# Fitting a nanobody to a phage-related protein

A tryptophan on a helix near the N-terminus is the landmark of this site on a phage-related protein from Bacillota. The starting nanobody rests against it and reaches across the neighbouring helices. All structures and outcomes here come from computer models, and none has been checked by experiment.

Target sequence: MNLPEVKEWLRIDGNDEDSTLDMLIGASQDFLRNSTGYEYEESNNLAKMYCLVLITDWYENRELIGEKPSDKIRLTIQSIATQLKYSYGGDD

Starting nanobody: QVQLQESGGGLVQAGGSLRLSCAASGRTSSIILMGWFRQAPGKEREFVAAILIRIGLTYDADSVKGRFAISRDNAKNTVYLQMNSLKPEDTAVYYCAALALESDGGLLQLNDYWGQGTQVTVSS

This is the structural model for those sequences.
Amino acid sequence: MNLPEVKEWLRIDGNDEDSTLDMLIGASQDFLRNSTGYEYEESNNLAKMYCLVLITDWYENRELIGEKPSDKIRLTIQSIATQLKYSYGGDD
Amino acid sequence: QVQLQESGGGLVQAGGSLRLSCAASGRTSSIILMGWFRQAPGKEREFVAAILIRIGLTYDADSVKGRFAISRDNAKNTVYLQMNSLKPEDTAVYYCAALALESDGGLLQLNDYWGQGTQVTVSS
């Protein structure tokens, strides 16, 4: 995923937050790898969904970047992570 | 602040089709993702399909890929699960779920919402 996609997703105009959004993209892909074992690929729509939900959560709560998702969305996010692990997840 | 109502479940013969609907009401403009989960008796809840409401990106689980398709009608705040080539192992309660980005005391937060479920039974 790229910066324009994330800006469209978050409905952000302008370029003032570009470096923050670039960091969030990278952090989300790192978190995906660390939590599921799956290395992000643009062709995997579930991985993109996972990363975009994380970016949304962290964009709204910036002190939590790289932290586990909030309790209020834990069931949905954990279900997506579990599917990624079982379908695509790497070994160790 | 978001309510989800599933419909379209029922009894169907193997090889048949059903279309599930999930109508959202309340603060539907806050919804960013909707999806379907299912749970068969004695099994863990399984992720089936999801759609990102804002951009239309879809995913179908490998167990249903090619047979099930999620779609949306944003004007009706409804998502659909078209289920084709049904098998007895598709028998489950199907739950609709949504993630909504909501304001709570001036802070935006993501919240989960779930429907009550609809039974799908596929007989051989």
């Amino acid at each position: 995923m790229n910066l324009p996609e994330v800006k469209e997703w978050l409905r952000i105009d302008g370029n003032d937050e570009d470096s923050t959004l670039d960091m969030l993209i990278g952090a989300s892909q790192d978190f995906l790898r660390n939590s599921t074992g799956y290395e992000y690929e643009e062709s995997n729509n579930l991985a993109k969904m996972y990363c975009l939900v994380l970016i949304t959560d962290w964009y709204e709560n910036r002190e939590l970047i790289g932290e586990k998702p909030s309790d209020k969305i834990r069931l949905t996010i954990q279900s997506i992570a579990t599917q990624l692990k079982y379908s695509y997840g790497g070994d160790d | 602040q978001v309510q989800l109502q599933e419909s379209g479940g029922g009894l169907v013969q193997a090889g048949g089709s059903l279309r599930l609907s999930c109508a959202a009401s309340g603060r539907t403009s806050s919804i960013i993702l909707m999806g379907w989960f299912r749970q068969a008796p004695g099994k863990e809840r399984e992720f089936v399909a999801a759609i990102l409401i804002r951009i239309g990106l879809t995913y179908d689980a490998d167990s249903v890929k090619g047979r099930f398709a999620i779609s949306r009608d944003n004007a009706k705040n409804t998502v659909y699960l078209q289920m084709n080539s049904l098998k007895p192992e598709d028998t489950a309660v199907y739950y609709c779920a949504a993630l909504a980005l909501e304001s709570d005391g001036g802070l935006l937060q993501l919240n989960d919402y779930w429907g009550q479920g609809t039974q799908v039974t596929v007989s051989s």

Residues are numbered sequentially along each chain, not by an antibody scheme. Every mutation is in the binder, and each variant is made from, and compared with, the running best.

## The binding loops and the target's helices

What does Y59F + D104V do? Binder Tyr59, in CDR2, lies against target Leu46 and Met49, while Asp104, in CDR3, has no lasting partner.

Prediction: The variant is expected to hurt badly, and the model cannot place it reliably. Phenylalanine lacks only tyrosine's hydroxyl, and valine removes a charge, but the contacts do not show which matters.

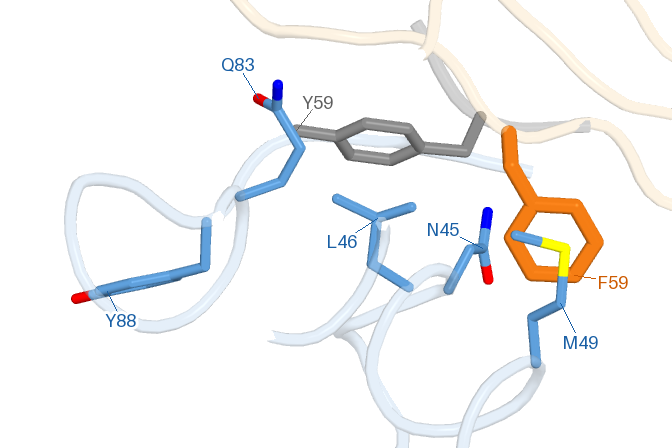
Y59F near target Leu46, Met49 and Tyr88, with the old side chain gray, the new one orange and target residues blue. The close-ups each come from a single predicted structure, whose polar contacts are dashed; a bond that most other predictions lack is treated as absent in the text.

How does I32L + L108R fare? Binder Ile32, in CDR1, touches target Trp9, and Leu108, in CDR3, leans on target Glu60.

Prediction: Predicted affinity increases, and this becomes the running best. Leu32 stays on the tryptophan, while Arg108 adds a salt bridge to Glu60. A positive side chain plausibly suits that acid better than leucine does, though neither mutation is tried alone.

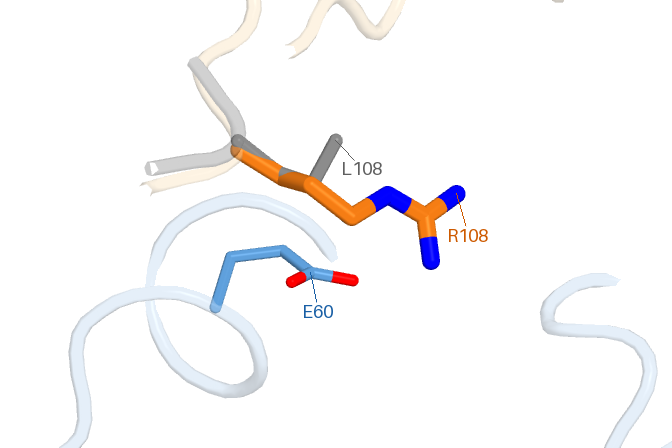
L108R beside target Glu60.

What about I51T + L57F, both in CDR2? Binder Ile51 only grazes target Met49, whereas Leu57 sits against target Asn45, Lys48 and Met49.

Prediction: The variant is predicted to bind worse and is set aside. Phe57 keeps Asn45 and Lys48, but neither new residue holds on to Met49. Poorer cover of that hydrophobic side chain may be the cost.

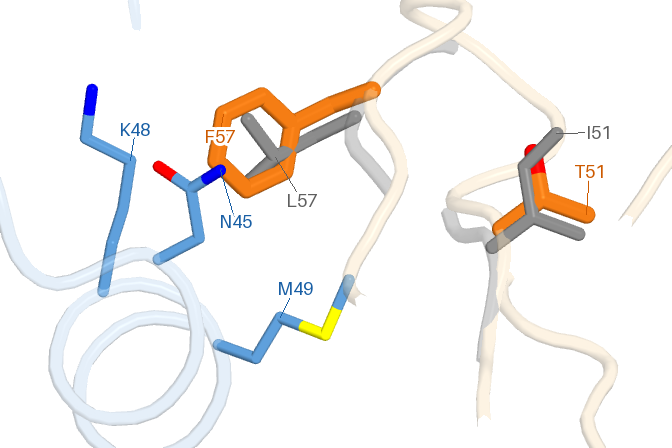
L57F + I51T with target Asn45, Lys48 and Met49.

## CDR3 and the target's Lys72–Thr76 stretch

What follows from D112V alone? Binder Asp112, in CDR3, hydrogen-bonds to target Thr76, and its backbone pairs with that of target Lys72.

Prediction: A large predicted loss, with no trustworthy binding position. Valine's side chain cannot accept hydrogen bonds, so the link to Thr76 probably matters. Asp112 stays.

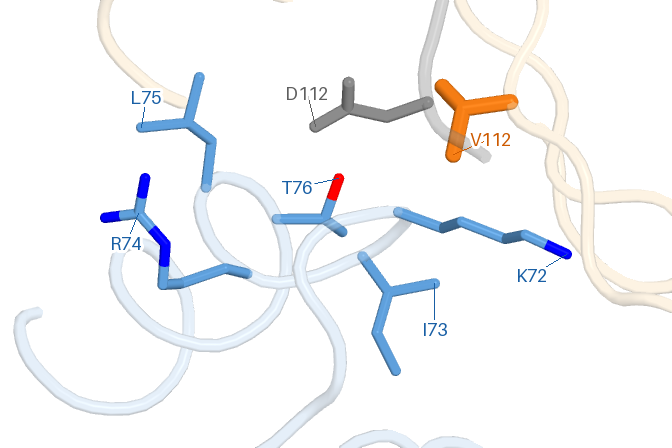
D112V beside the target stretch from Lys72 to Thr76.

And Y59L + D112H? These replace the binder tyrosine on target Leu46 and Met49 and the aspartate bonded to target Lys72 and Thr76.

Prediction: Predicted affinity decreases sharply, and no dependable complex emerges. Leucine lacks the aromatic ring, and histidine, though polar, lacks the negative charge. Either could be responsible.

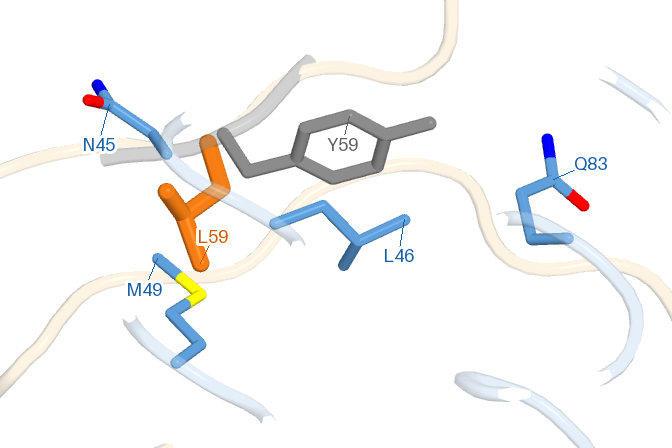
Y59L, laid onto the earlier design's pose, near target Asn45, Leu46, Met49 and Gln83.

## Hydrophobic contacts from Trp9 to Ile73

What does L101Y + L110Y bring to CDR3? Binder Leu101 touches target Thr56 and Glu60, and Leu110 nestles among target Thr56, Asp57 and Ile73.

Prediction: The pair is expected to hurt and is not kept. Tyr101 adds a hydrogen bond to target Asn61, and Tyr110 bonds to the target backbone at Val53 and Asp57. However, binder Gln109 loses its bond to target Lys72, and binder Phe47 trades target Leu46 for Gln83. The bulkier rings may shift the nanobody enough to outweigh the new bonds.

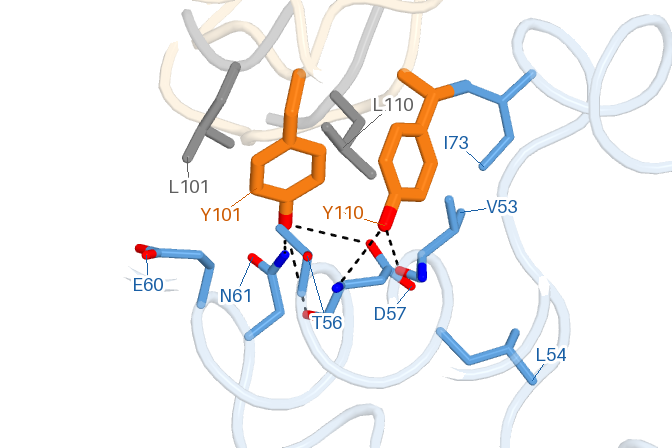
L110Y + L101Y among target Val53, Thr56, Asp57, Glu60, Asn61 and Ile73.

How does L52I + N111E compare? Binder Leu52, in CDR2, spans target Trp9 and Met49, while Asn111, in CDR3, only brushes target Lys72 and Ile73.

Prediction: A predicted loss, so neither is adopted. Ile52 keeps its partners and Glu111 forms a salt bridge with Lys72, but binder Arg54 lets go of Trp9, and binder Ile55 of target Glu8. Isoleucine's branching near the backbone may unsettle CDR2.

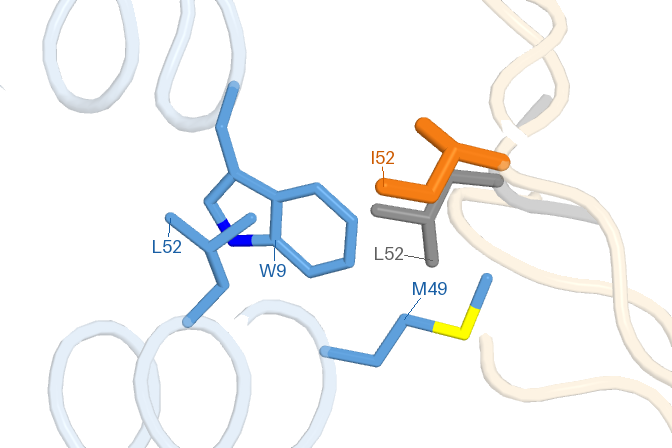
L52I near target Trp9 and Met49.

What happens with L99I? Binder Leu99, in CDR3, meets target Val53, Ile73 and Thr76.

Prediction: This variant is predicted to bind better and becomes the running best. Ile99 rests on Val53 and Thr76, while binder Phe47 gains contact with target Gln83, and binder Asn111 with target Lys72. Size and hydrophobicity are essentially unchanged, so shape is the likely explanation.

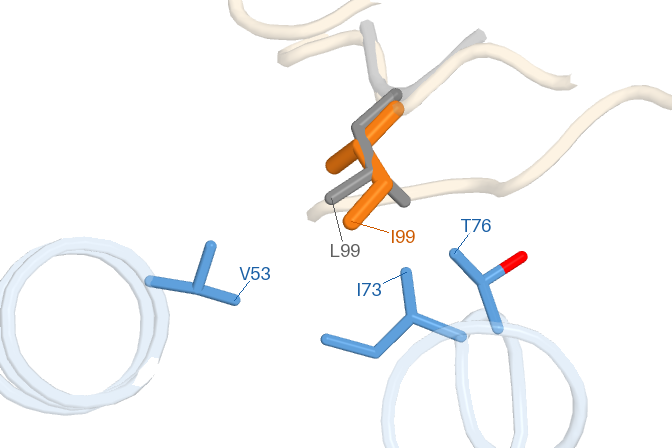
L99I with target Val53, Ile73 and Thr76.

## The Thr76 region and the face around Met49

What does D112E do? Binder Asp112 now pairs its backbone with target Lys72, touches target Ile73 and hydrogen-bonds to target Thr76, including its backbone.

Prediction: Predicted affinity increases, and Glu112 is carried forward. It keeps those hydrogen bonds, adds one to the backbone of target Leu75, and presses against Lys72 and Leu75. An extra methylene seems to put the carboxylate within better reach of backbone NH groups at the start of a target helix, a classic place for a negative charge. Binder Tyr59 also gains contact with target Tyr88.

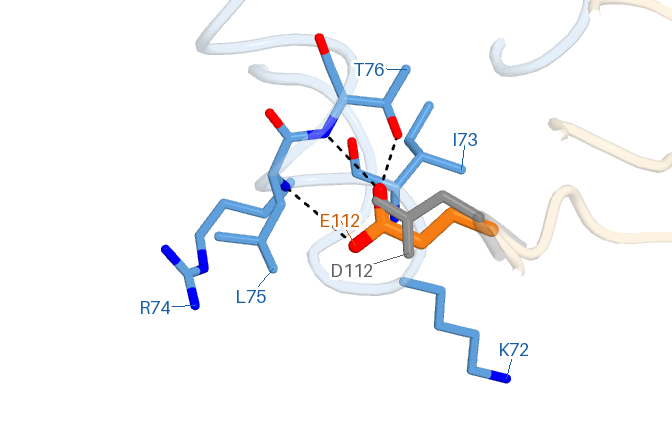
D112E along target Lys72, Ile73, Leu75 and Thr76.

What about Y59D + L110Y + E112L? Binder Tyr59 covers target Asn45, Leu46 and Met49 and hydrogen-bonds to target Tyr88. Leu110 touches target Thr56, Asp57 and Ile73, and Glu112 bonds to target Lys72, Leu75 and Thr76.

Prediction: The variant is predicted to bind far worse, with no credible placement. Losing the acid at 112 fits the earlier valine result, though a charge beside Leu46 and Met49 or a ring at 110 could also contribute.

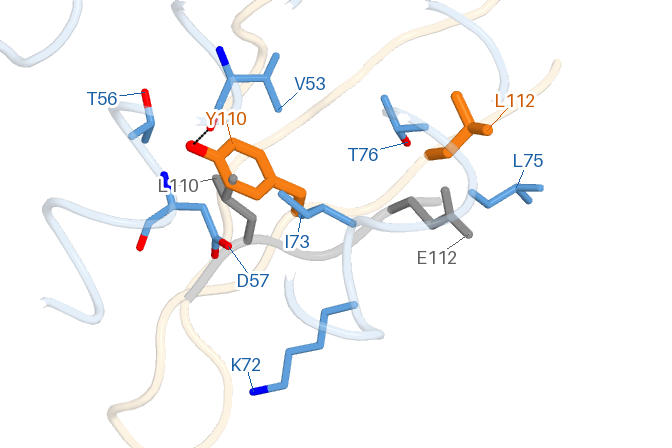
L110Y + E112L near target Thr56, Asp57, Lys72, Ile73, Leu75 and Thr76.

How does R54Y + Y59K fare in CDR2? Binder Arg54 lies on target Trp9 and bonds to its backbone, close to the like-charged target Arg11. Tyr59 reaches target Asn45, Leu46, Met49 and Tyr88.

Prediction: Predicted affinity decreases steeply, and the variant is dropped. Tyr54 removes the charge repulsion and touches Arg11, but gives up Trp9. Lys59 keeps its other partners but loses Tyr88, and binder Leu57 slips off Met49. These losses apparently outweigh any relief from repulsion.

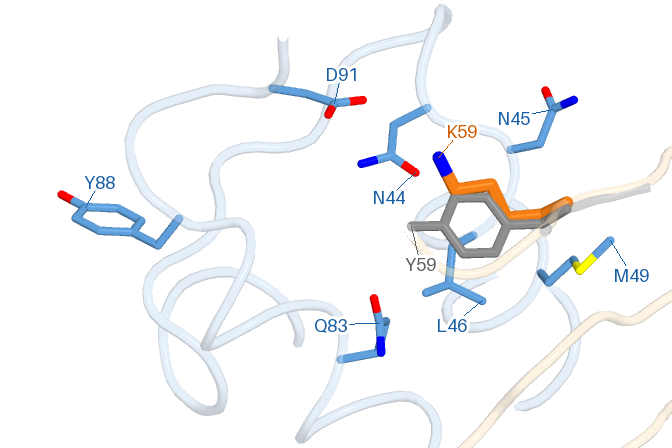
Y59K near target Asn45, Leu46, Met49 and Tyr88.

What follows from Y59R + L110Q + N111H? Binder Tyr59 spans target Asn45, Leu46, Met49 and Tyr88, Leu110 meets target Thr56, Asp57 and Ile73, and Asn111 skims target Lys72 and Ile73.

Prediction: The combination is expected to hurt, leaving the running best unchanged. Gln110 hydrogen-bonds to Asp57 and the backbone of target Val53, and His111 settles against Lys72. But Arg59 loses Met49 and Tyr88, and binder Leu57 leaves Asn45 and Met49. New polar bonds may not make up for a looser CDR2.

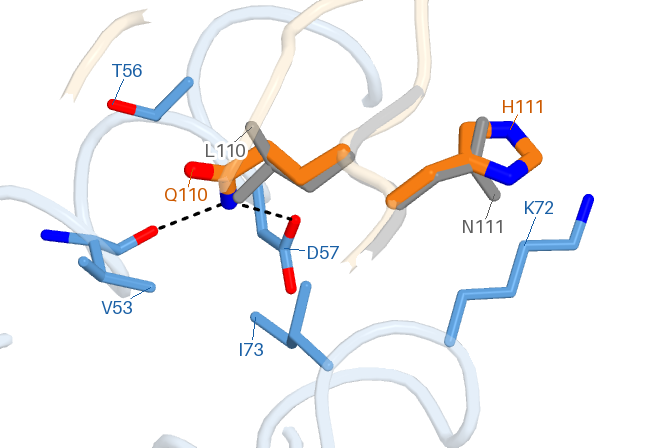
L110Q + N111H with target Val53, Thr56, Asp57, Lys72 and Ile73.

## The Trp9 edge and the target's charged patches

What does L32P + L110Y do? Binder Leu32 rests on target Trp9, and Leu110 on target Thr56, Asp57 and Ile73.

Prediction: A large predicted loss, and the model finds no convincing arrangement. Proline may distort CDR1, and tyrosine at 110 again appears in a weaker-looking design, but their effects cannot be separated.

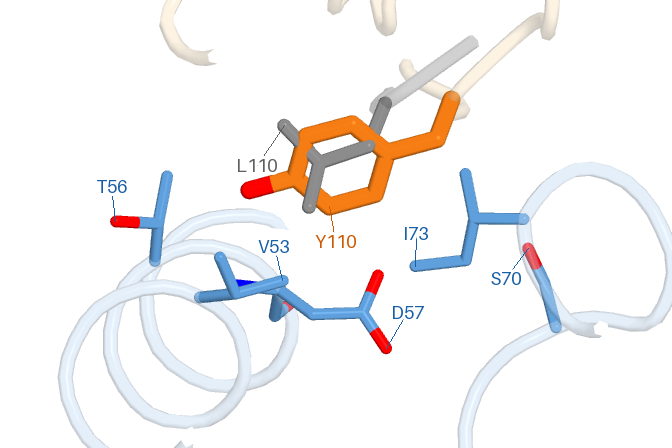
L110Y near target Val53, Thr56, Asp57 and Ile73.

And I53L + L107K? Neither binder Ile53, in CDR2, nor Leu107, in CDR3, keeps a regular contact with the target.

Prediction: The variant is expected to help and takes over as the running best. Leu53 still has no lasting partner, while Lys107 hydrogen-bonds to target Asn61 and forms a salt bridge with target Glu63. Another positive charge facing this acidic patch is the likelier cause, though it is not tested alone.

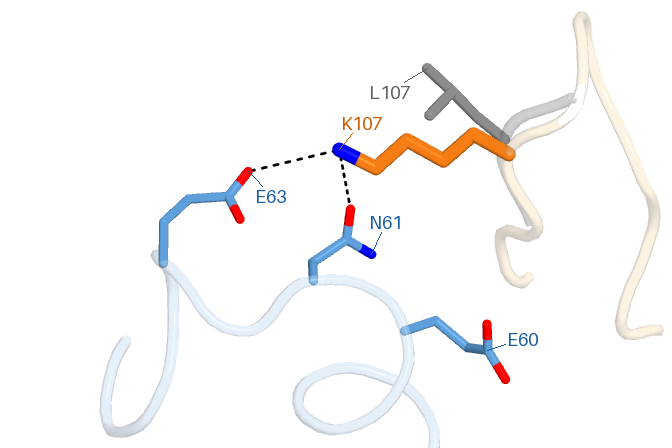
L107K beside target Glu60, Asn61 and Glu63.

How does L32F + Y59M + L110M compare? Binder Leu32 touches target Trp9. Tyr59 lies on target Asn45, Leu46 and Met49 and bonds to target Tyr88, and Leu110 meets target Thr56, Asp57 and Ile73.

Prediction: It is predicted to bind much worse and cannot be positioned with confidence. All three replacements are hydrophobic, which suggests that hydrophobicity alone is not enough. Methionine also cannot supply the hydroxyl that Tyr59 offers Tyr88.

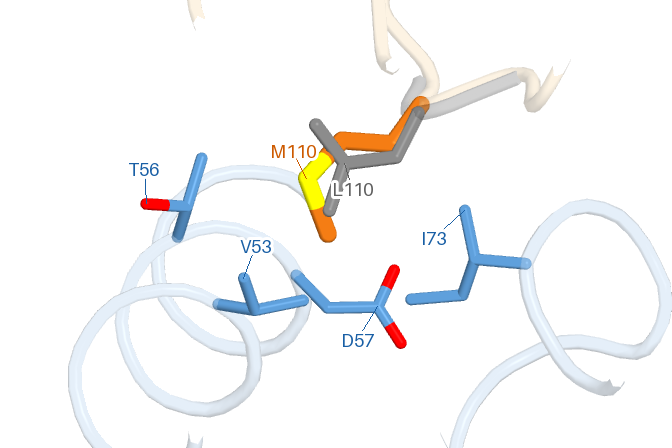
L110M among target Val53, Thr56, Asp57 and Ile73.

What does M34V + E102D + Q109E bring? Binder Met34, in CDR1, and Glu102, in CDR3, have no consistent target partner, while Gln109, also in CDR3, leans on target Lys72.

Prediction: A predicted gain, and all three are kept. Glu109 adds a salt bridge to Lys72, and binder Asn111 touches that lysine again, although binder Lys107 loses its bond to target Asn61 and binder Leu101 leaves target Thr56. The charge pair is the visible explanation, but Val34 and Asp102, still without partners, could act through loop shape.

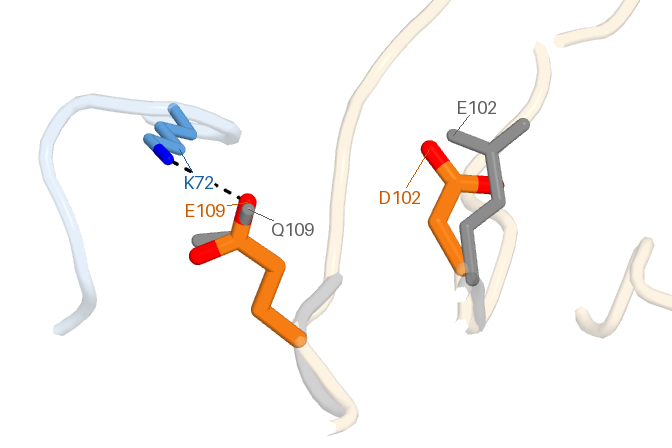
Q109E + E102D, with target Lys72.

## The interface as a whole

The overall best carries I32L + M34V + I53L + L99I + E102D + L107K + L108R + Q109E + D112E. It is predicted to bind far better than the starting nanobody, and its modelled interface is confident.

Final nanobody: QVQLQESGGGLVQAGGSLRLSCAASGRTSSILLVGWFRQAPGKEREFVAAILLRIGLTYDADSVKGRFAISRDNAKNTVYLQMNSLKPEDTAVYYCAAIALDSDGGKRELNEYWGQGTQVTVSS

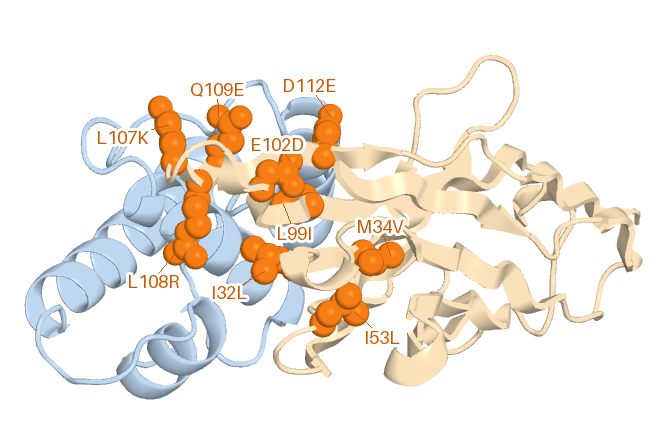
The whole final complex, with the target pale blue, the binder pale orange and the side chains that differ from the start as orange spheres.

What does this target want from a binder? The predictions favor an acid at binder position 112, glutamate over aspartate, to hydrogen-bond with target Leu75 and Thr76. They favor isoleucine over leucine at 99, against target Val53 and Thr76. These two preferences rest on single mutations.

The remaining evidence comes from combinations. It favors keeping binder Tyr59 on target Leu46, Met49 and Tyr88, since every variant replacing it is predicted to bind worse. It also favors leucine at binder positions 52 and 57 over target Met49, at 32 against target Trp9 and at 110 against target Ile73, with binder Arg54 left on Trp9. Around these contacts, the models prefer complementary charges: binder Arg108 for target Glu60, binder Glu109 for target Lys72 and, less certainly, binder Lys107 near target Glu63.

The predictions argue against a hydrophobic residue at 112, a bulky ring at 110, and any new hydrogen bond or salt bridge that comes at the price of CDR2's hold on target Trp9 and Met49.